Engineer: The target is a YbgC/FadM family acyl-CoA thioesterase from Halobacteria.

Target sequence: MGTTDNTGQSDFQPVFENRVRFAETDQQGIVFYGEYFTFQDEAVSQLFRDIDYDYDRMHEDGWQVHVANTELNYRNAAEFGDVIVNELRVAEIGTASFTVDYRAKRAADDQLLVDGSVTHVAVDLETERPTRVPDAFREGVTAFQGGLPDS

Starting minibinder sequence: MSHKMYFLSASYKDGELRVIDEKGNKYIVDKKKLILGFLKWAEEMGVDEDDLKELRELVKEAMEDNN

Predicted structure:
Amino acid sequence: MGTTDNTGQSDFQPVFENRVRFAETDQQGIVFYGEYFTFQDEAVSQLFRDIDYDYDRMHEDGWQVHVANTELNYRNAAEFGDVIVNELRVAEIGTASFTVDYRAKRAADDQLLVDGSVTHVAVDLETERPTRVPDAFREGVTAFQGGLPDS
Amino acid sequence: MSHKMYFLSASYKDGELRVIDEKGNKYIVDKKKLILGFLKWAEEMGVDEDDLKELRELVKEAMEDNN
């Protein structure tokens, strides 16, 4: 079970909105496929701020994240001028890693555009080796979303 | 255009185009219209021609699937 209790089953949380810029689109006004990795990255940074465990706190506590794996499923196209609502949830926290689920929806019609996931490895700043995801980070995730989703 | 983009892998199976780029990013595209759009994007990005040749064959397979 991915949750801490039955009332704490987590849902996606909106963390970041962006309006598609001209530079993010091809000649037909369609968002470049690679731009969603940037949108996901910005959303993850906002998630860390929302759980009160941002990059500054990670550094102070002696660790950082490295992206180990990222995967996006492309469901529908977005266009220049669309507003994208980027939503996240932490799907899994292992010993030295965690996986964040991502989805991007168009604000105007709630259409799912892209969904996927990114896995981060917690790395000790001094040794540069994997290190345990701290309890404070795990507690922050629980406070933010109530627990982990059911697998 | 000064640096080639290339794919570490590409495949089509069970209605899904799956591509891994040189940075390890995984793209999964499962609608025919989006699979065609992926090919157009890859051509615009200047992906290595050997990889584009393979991708065109996978896209052809995808367009012929479930008709």

Analyst: Every structure and outcome here comes from a computer prediction of the interface, and nothing is measured in a lab.

Engineer: The first step changes the binder's leucine 34 to phenylalanine. What happens?

Analyst: It ranks far lower than the starting design, our reference. Leu34, in the binder's first helix, rests against the target's Tyr74 and Arg75, while its backbone hydrogen-bonds to the target's Tyr33. The variant has no reliable placement on the target, so I can only infer that a rigid ring fits this space poorly.

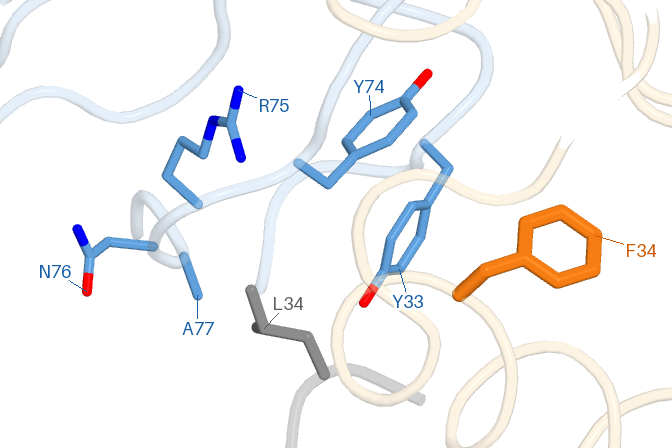
Leucine 34 to phenylalanine, overlaid on the earlier pose near target Tyr33, Tyr74 and Arg75, with the old side chain gray, the new one orange and target residues blue. The close-ups each come from a single predicted structure, whose polar contacts are dashed; the text goes by what most predictions agree on, which may be fewer bonds.

Engineer: What about aspartate 30 to glutamate, in the binder loop before that helix?

Analyst: The two rank about level, so the reference stays. Asp30 forms a salt bridge with the target's Arg75. Glutamate keeps it and also lies against the arginine, which suggests that either length of acid can serve.

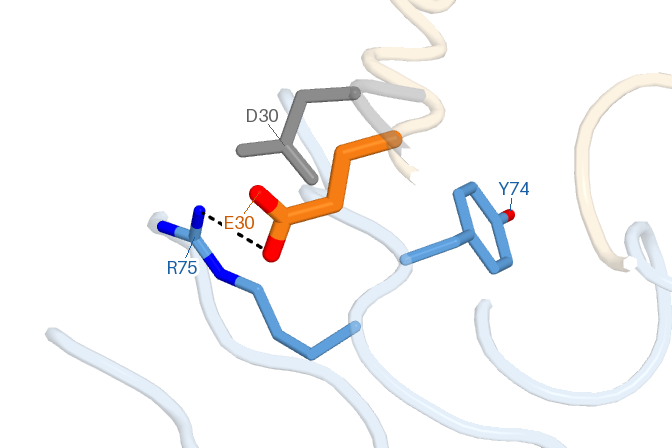
Aspartate 30 to glutamate, with target Tyr74 and Arg75.

Engineer: Back on the binder's helix, how does leucine 34 to alanine fare?

Analyst: It underperforms badly in silico, and no dependable pose emerges. A methyl group probably cannot cover the target's Tyr74 and Arg75 as leucine does. With both a larger and a smaller residue ranking lower, this site seems to need a close fit.

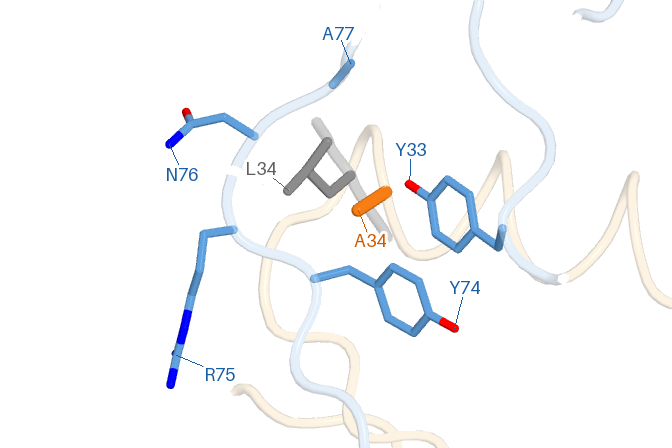
Leucine 34 to alanine, with target Tyr33, Tyr74 and Arg75.

Engineer: And lysine 31 to aspartate, in the binder's loop?

Analyst: That ranks lower. Lys31 hydrogen-bonds to the target's Asn76 and to the backbone of its Arg75. The variant's position is uncertain, but aspartate is short and lacks lysine's donor group, so it likely cannot replace those bonds.

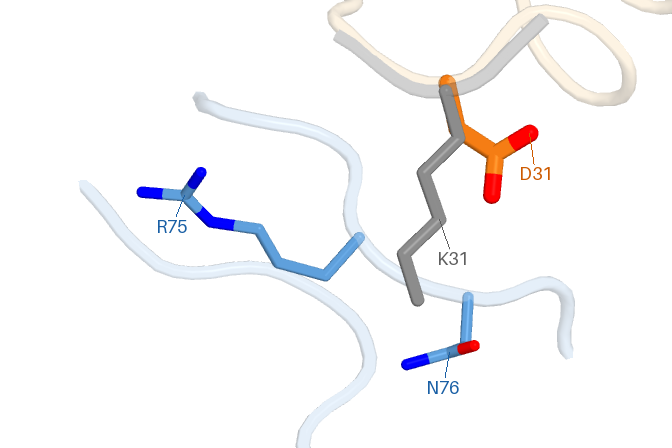
Lysine 31 to aspartate, with target Arg75 and Asn76.

Engineer: Next is phenylalanine 38 to tryptophan, in the binder's first helix.

Analyst: The reference outperforms it by a wide margin in silico. Phe38 sits against the target's Tyr33, pairing one aromatic side chain with another. The prediction cannot settle on a complex with tryptophan, whose double ring may be too bulky here.

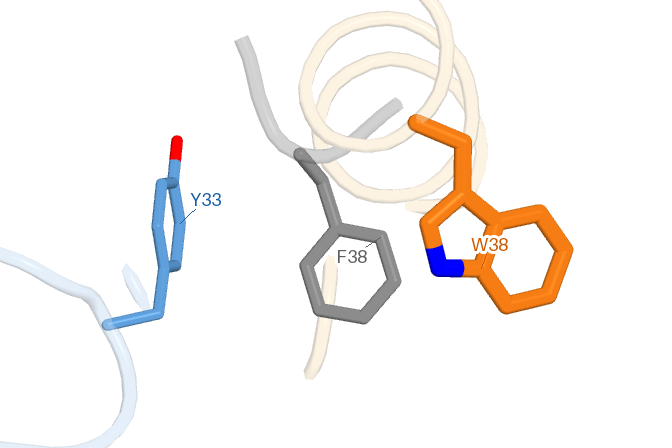
Phenylalanine 38 to tryptophan, overlaid on the earlier pose beside target Tyr33.

Engineer: What does tyrosine 27 to phenylalanine do in the binder's third strand?

Analyst: It underperforms in silico. Tyr27 nestles among the target's Tyr33, Phe37 and Tyr74, and the variant cannot be placed with confidence. Only a hydroxyl is removed, and it has no modelled hydrogen bond to the target, so the contacts leave this loss unexplained.

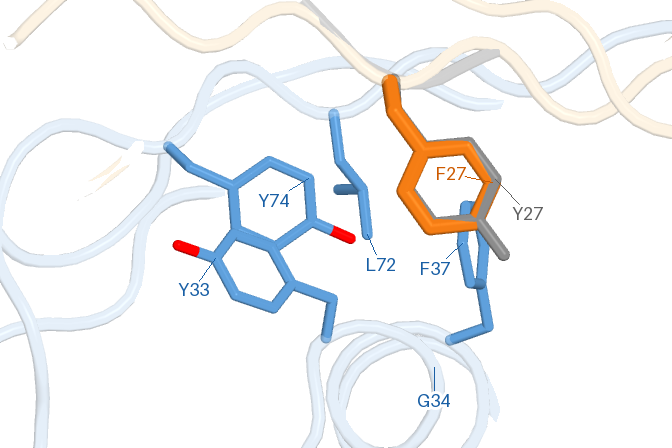
Tyrosine 27 to phenylalanine, with target Tyr33, Phe37 and Tyr74.

Engineer: Suppose the binder's change is phenylalanine 38 to isoleucine.

Analyst: Then it ranks far lower, with no trustworthy pose. Isoleucine is hydrophobic, but its branched shape cannot offer the target's Tyr33 a flat face. Taken with tryptophan, this suggests that phenylalanine's particular size and shape matter.

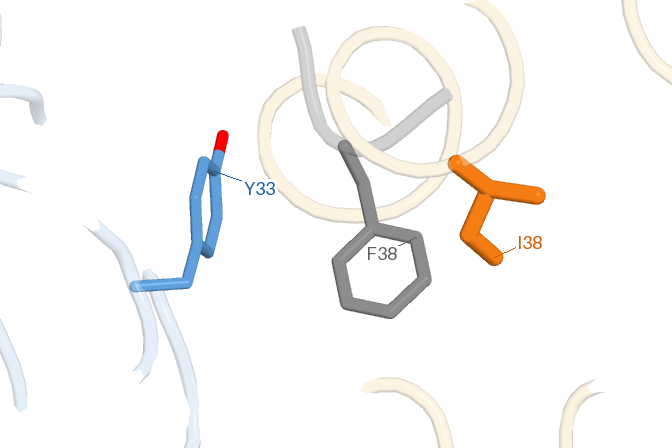
Phenylalanine 38 to isoleucine, overlaid on the earlier pose beside target Tyr33.

Engineer: One turn along the binder's helix, what comes of tryptophan 41 to valine?

Analyst: A steep fall in rank. Trp41 lies against the target's Phe32 and Tyr33, and with valine the binding arrangement becomes uncertain. A short, nonpolar side chain may give up that coverage while offering nothing in exchange.

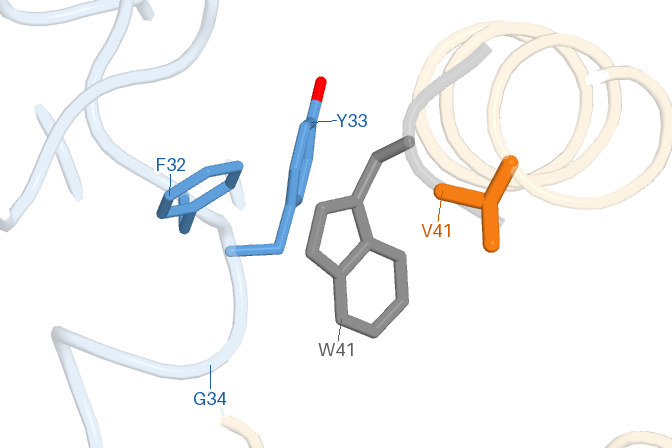
Tryptophan 41 to valine, overlaid on the earlier pose near target Phe32, Tyr33 and Gly34.

Engineer: And tryptophan 41 to glutamate, at the same binder position?

Analyst: It greatly outperforms the reference in silico and takes its place. Glu41 still touches the target's Phe32 and Tyr33, and adds a hydrogen bond to the Tyr33 backbone. The binder's Glu44 also gains contact with the target's Gln27, hydrogen-bonding to its backbone. I infer that an acidic side chain suits this spot, where polar backbone is accessible beside the rings.

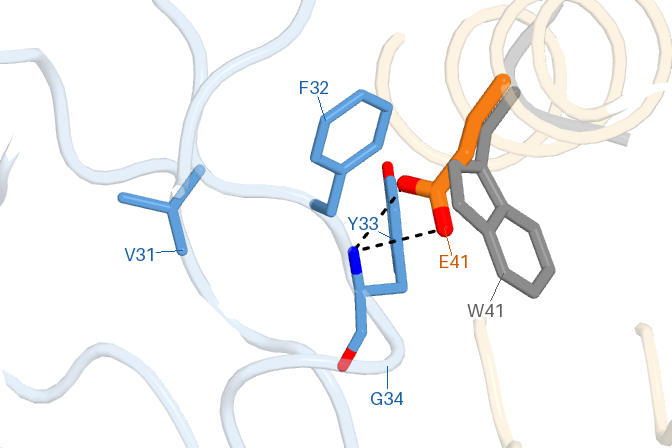
Tryptophan 41 to glutamate, with target Val31, Phe32, Tyr33 and Gly34.

Engineer: With Glu41 carried forward, what about glycine 37 to asparagine in the same helix?

Analyst: This ranks higher, and the reference now carries both Asn37 and Glu41. The binder's Gly37 only grazes the target's Tyr33, whereas asparagine reaches the target's Ile30. That added packing may explain the gain, and replacing a flexible glycine may also steady the helix.

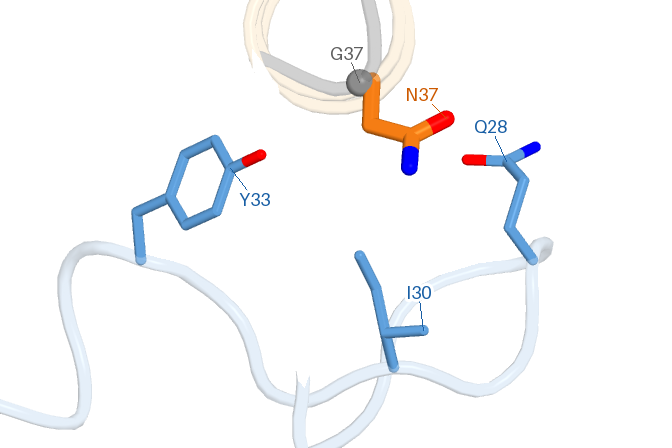
Glycine 37 to asparagine, with target Gln28, Ile30 and Tyr33.

Engineer: How does valine 29 to isoleucine compare, in the binder's third strand?

Analyst: Its rank is essentially unchanged, so valine stays. Val29 touches the target's Tyr74, and isoleucine reaches the target's Tyr33 as well. There seems to be room for the extra carbon, but the added contact brings no clear benefit.

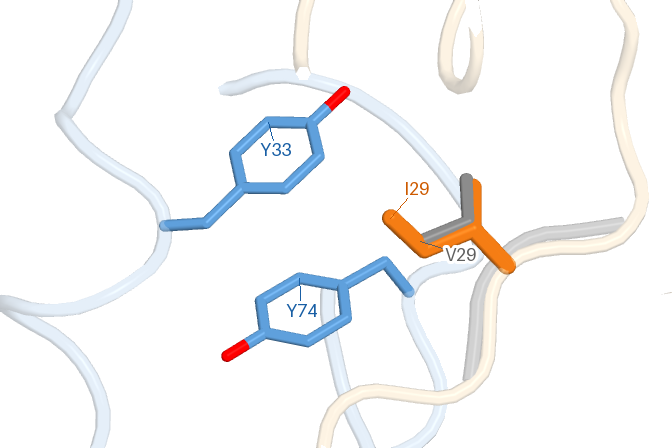
Valine 29 to isoleucine, with target Tyr33 and Tyr74.

Engineer: In the binder's loop, what follows from lysine 31 to phenylalanine?

Analyst: It underperforms heavily in silico and has no convincing pose. A phenyl ring cannot make lysine's hydrogen bonds to the target's Asn76 and Arg75 backbone. As with aspartate, the missing donor is a plausible cause.

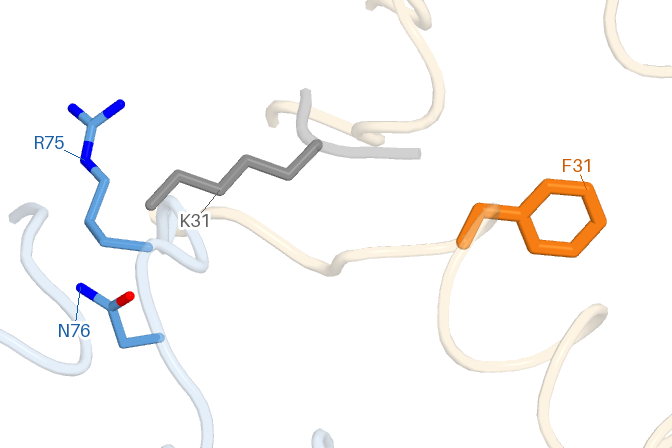
Lysine 31 to phenylalanine, overlaid on the earlier pose near target Arg75 and Asn76.

Engineer: Now the binder's glutamate 41 to tryptophan, with Asn37 present?

Analyst: That ranks far below the reference. Tryptophan still meets the target's Phe32 and Tyr33, but loses the hydrogen bond to the Tyr33 backbone and the contact Glu41 now has with the target's Asp26. Glutamate is favored despite sitting near that like charge, so covering the rings is apparently not enough.

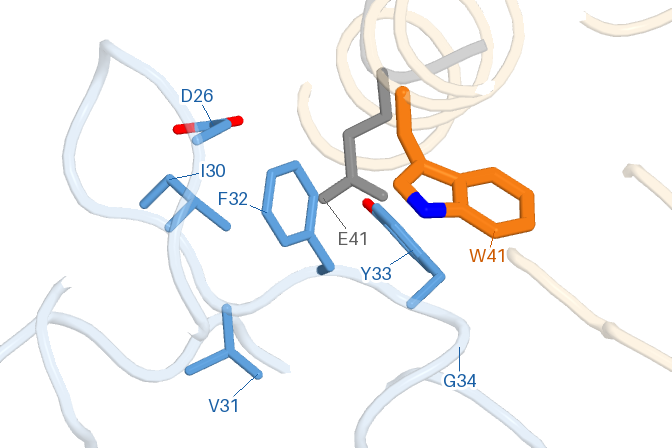
Glutamate 41 to tryptophan, with target Asp26, Phe32 and Tyr33.

Engineer: Further along the binder's helix, what about glutamate 44 to histidine?

Analyst: Histidine ranks lower. Glu44 touches the target's Asp26, Gln27 and Phe32 and hydrogen-bonds to the Gln27 backbone, while His44 keeps only Phe32. The binder's Tyr27 also loses contact with the target's Gly34, and its Glu41 with the target's Asp26. These losses appear to outweigh any relief from moving negative charge away from Asp26.

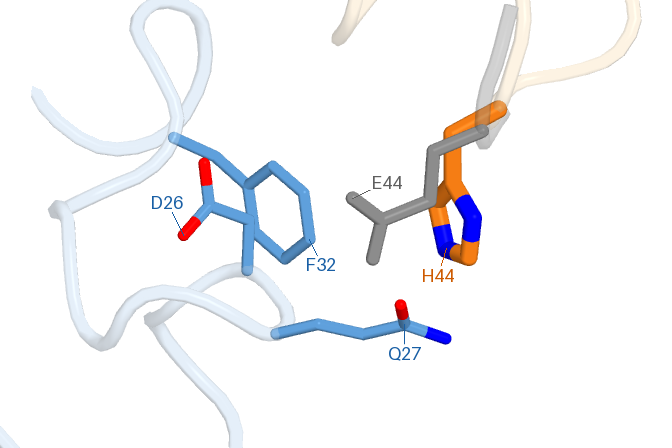
Glutamate 44 to histidine, with target Asp26, Gln27 and Phe32.

Engineer: What does glutamate 41 to aspartate do for the binder?

Analyst: It holds about the same rank, and glutamate stays. Asp41 keeps the contacts with the target's Asp26, Phe32 and Tyr33, and the binder's Asn37 gains one with Tyr33. The hydrogen bond to the Tyr33 backbone disappears, so that bond alone is unlikely to explain glutamate's advantage over tryptophan. What the favored residues share is a modestly sized, acidic side chain.

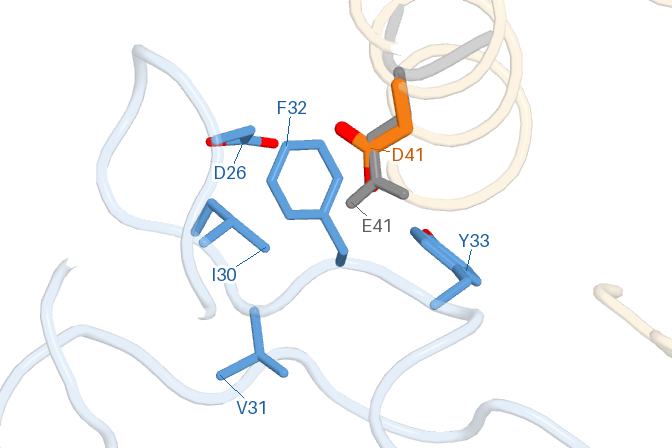
Glutamate 41 to aspartate, with target Asp26, Phe32 and Tyr33.

Engineer: And lysine 40 to phenylalanine, in the same binder helix?

Analyst: It neither outperforms nor underperforms appreciably in silico, so lysine remains. Both side chains lean on the target's Gln28, suggesting that this contact depends little on charge.

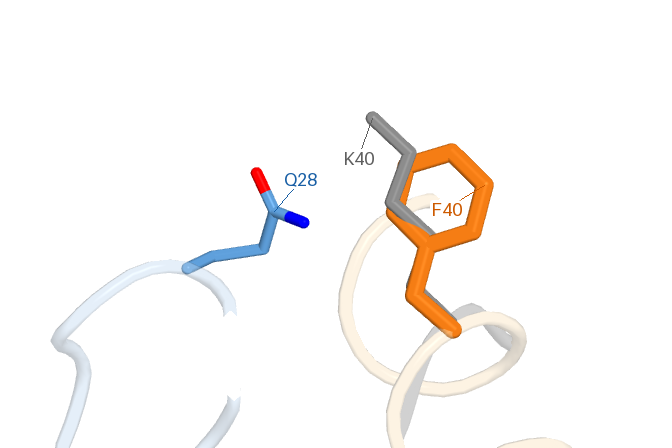
Lysine 40 to phenylalanine, with target Gln28.

Engineer: Which design comes out best overall?

Analyst: The one with tryptophan 41 to glutamate and glycine 37 to asparagine. It ranks far higher than the start, and its interface is predicted with confidence.

Final sequence: MSHKMYFLSASYKDGELRVIDEKGNKYIVDKKKLILNFLKEAEEMGVDEDDLKELRELVKEAMEDNN

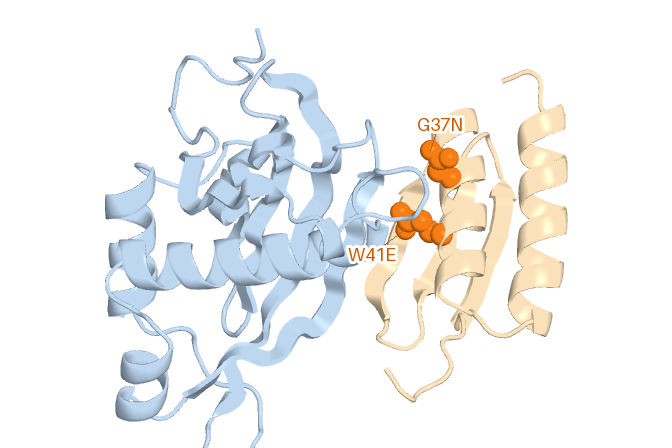
The whole final complex, with the target pale blue, the binder pale orange and the side chains changed from the start, Asn37 and Glu41, as orange spheres.

Engineer: So what does this target want from a binder?

Analyst: The predictions favor a strand paired with the target's own, with a helix alongside. The backbones of binder Lys26 and Ile28 hydrogen-bond to target Thr70, Leu72 and Tyr74, though no step tests those positions. Around the target's Tyr33 and Tyr74, the preferred binder side chains are tyrosine at 27, leucine at 34 and phenylalanine at 38, with either valine or isoleucine at 29. Near the target's Arg75 and Asn76, either acid works at binder position 30, and a long donor, lysine, is favored at 31.

Facing the target's loop from Asp26 to Phe32, the predictions favor a polar helix surface on the binder: asparagine at 37, glutamate or aspartate at 41 and glutamate at 44, while 40 accepts lysine or phenylalanine. They argue against resizing 34 or 38, removing the hydroxyl at 27 or the donor at 31, and placing histidine at 44. They also disfavor tryptophan and valine at 41, however inviting the target's nearby rings look for a hydrophobic partner.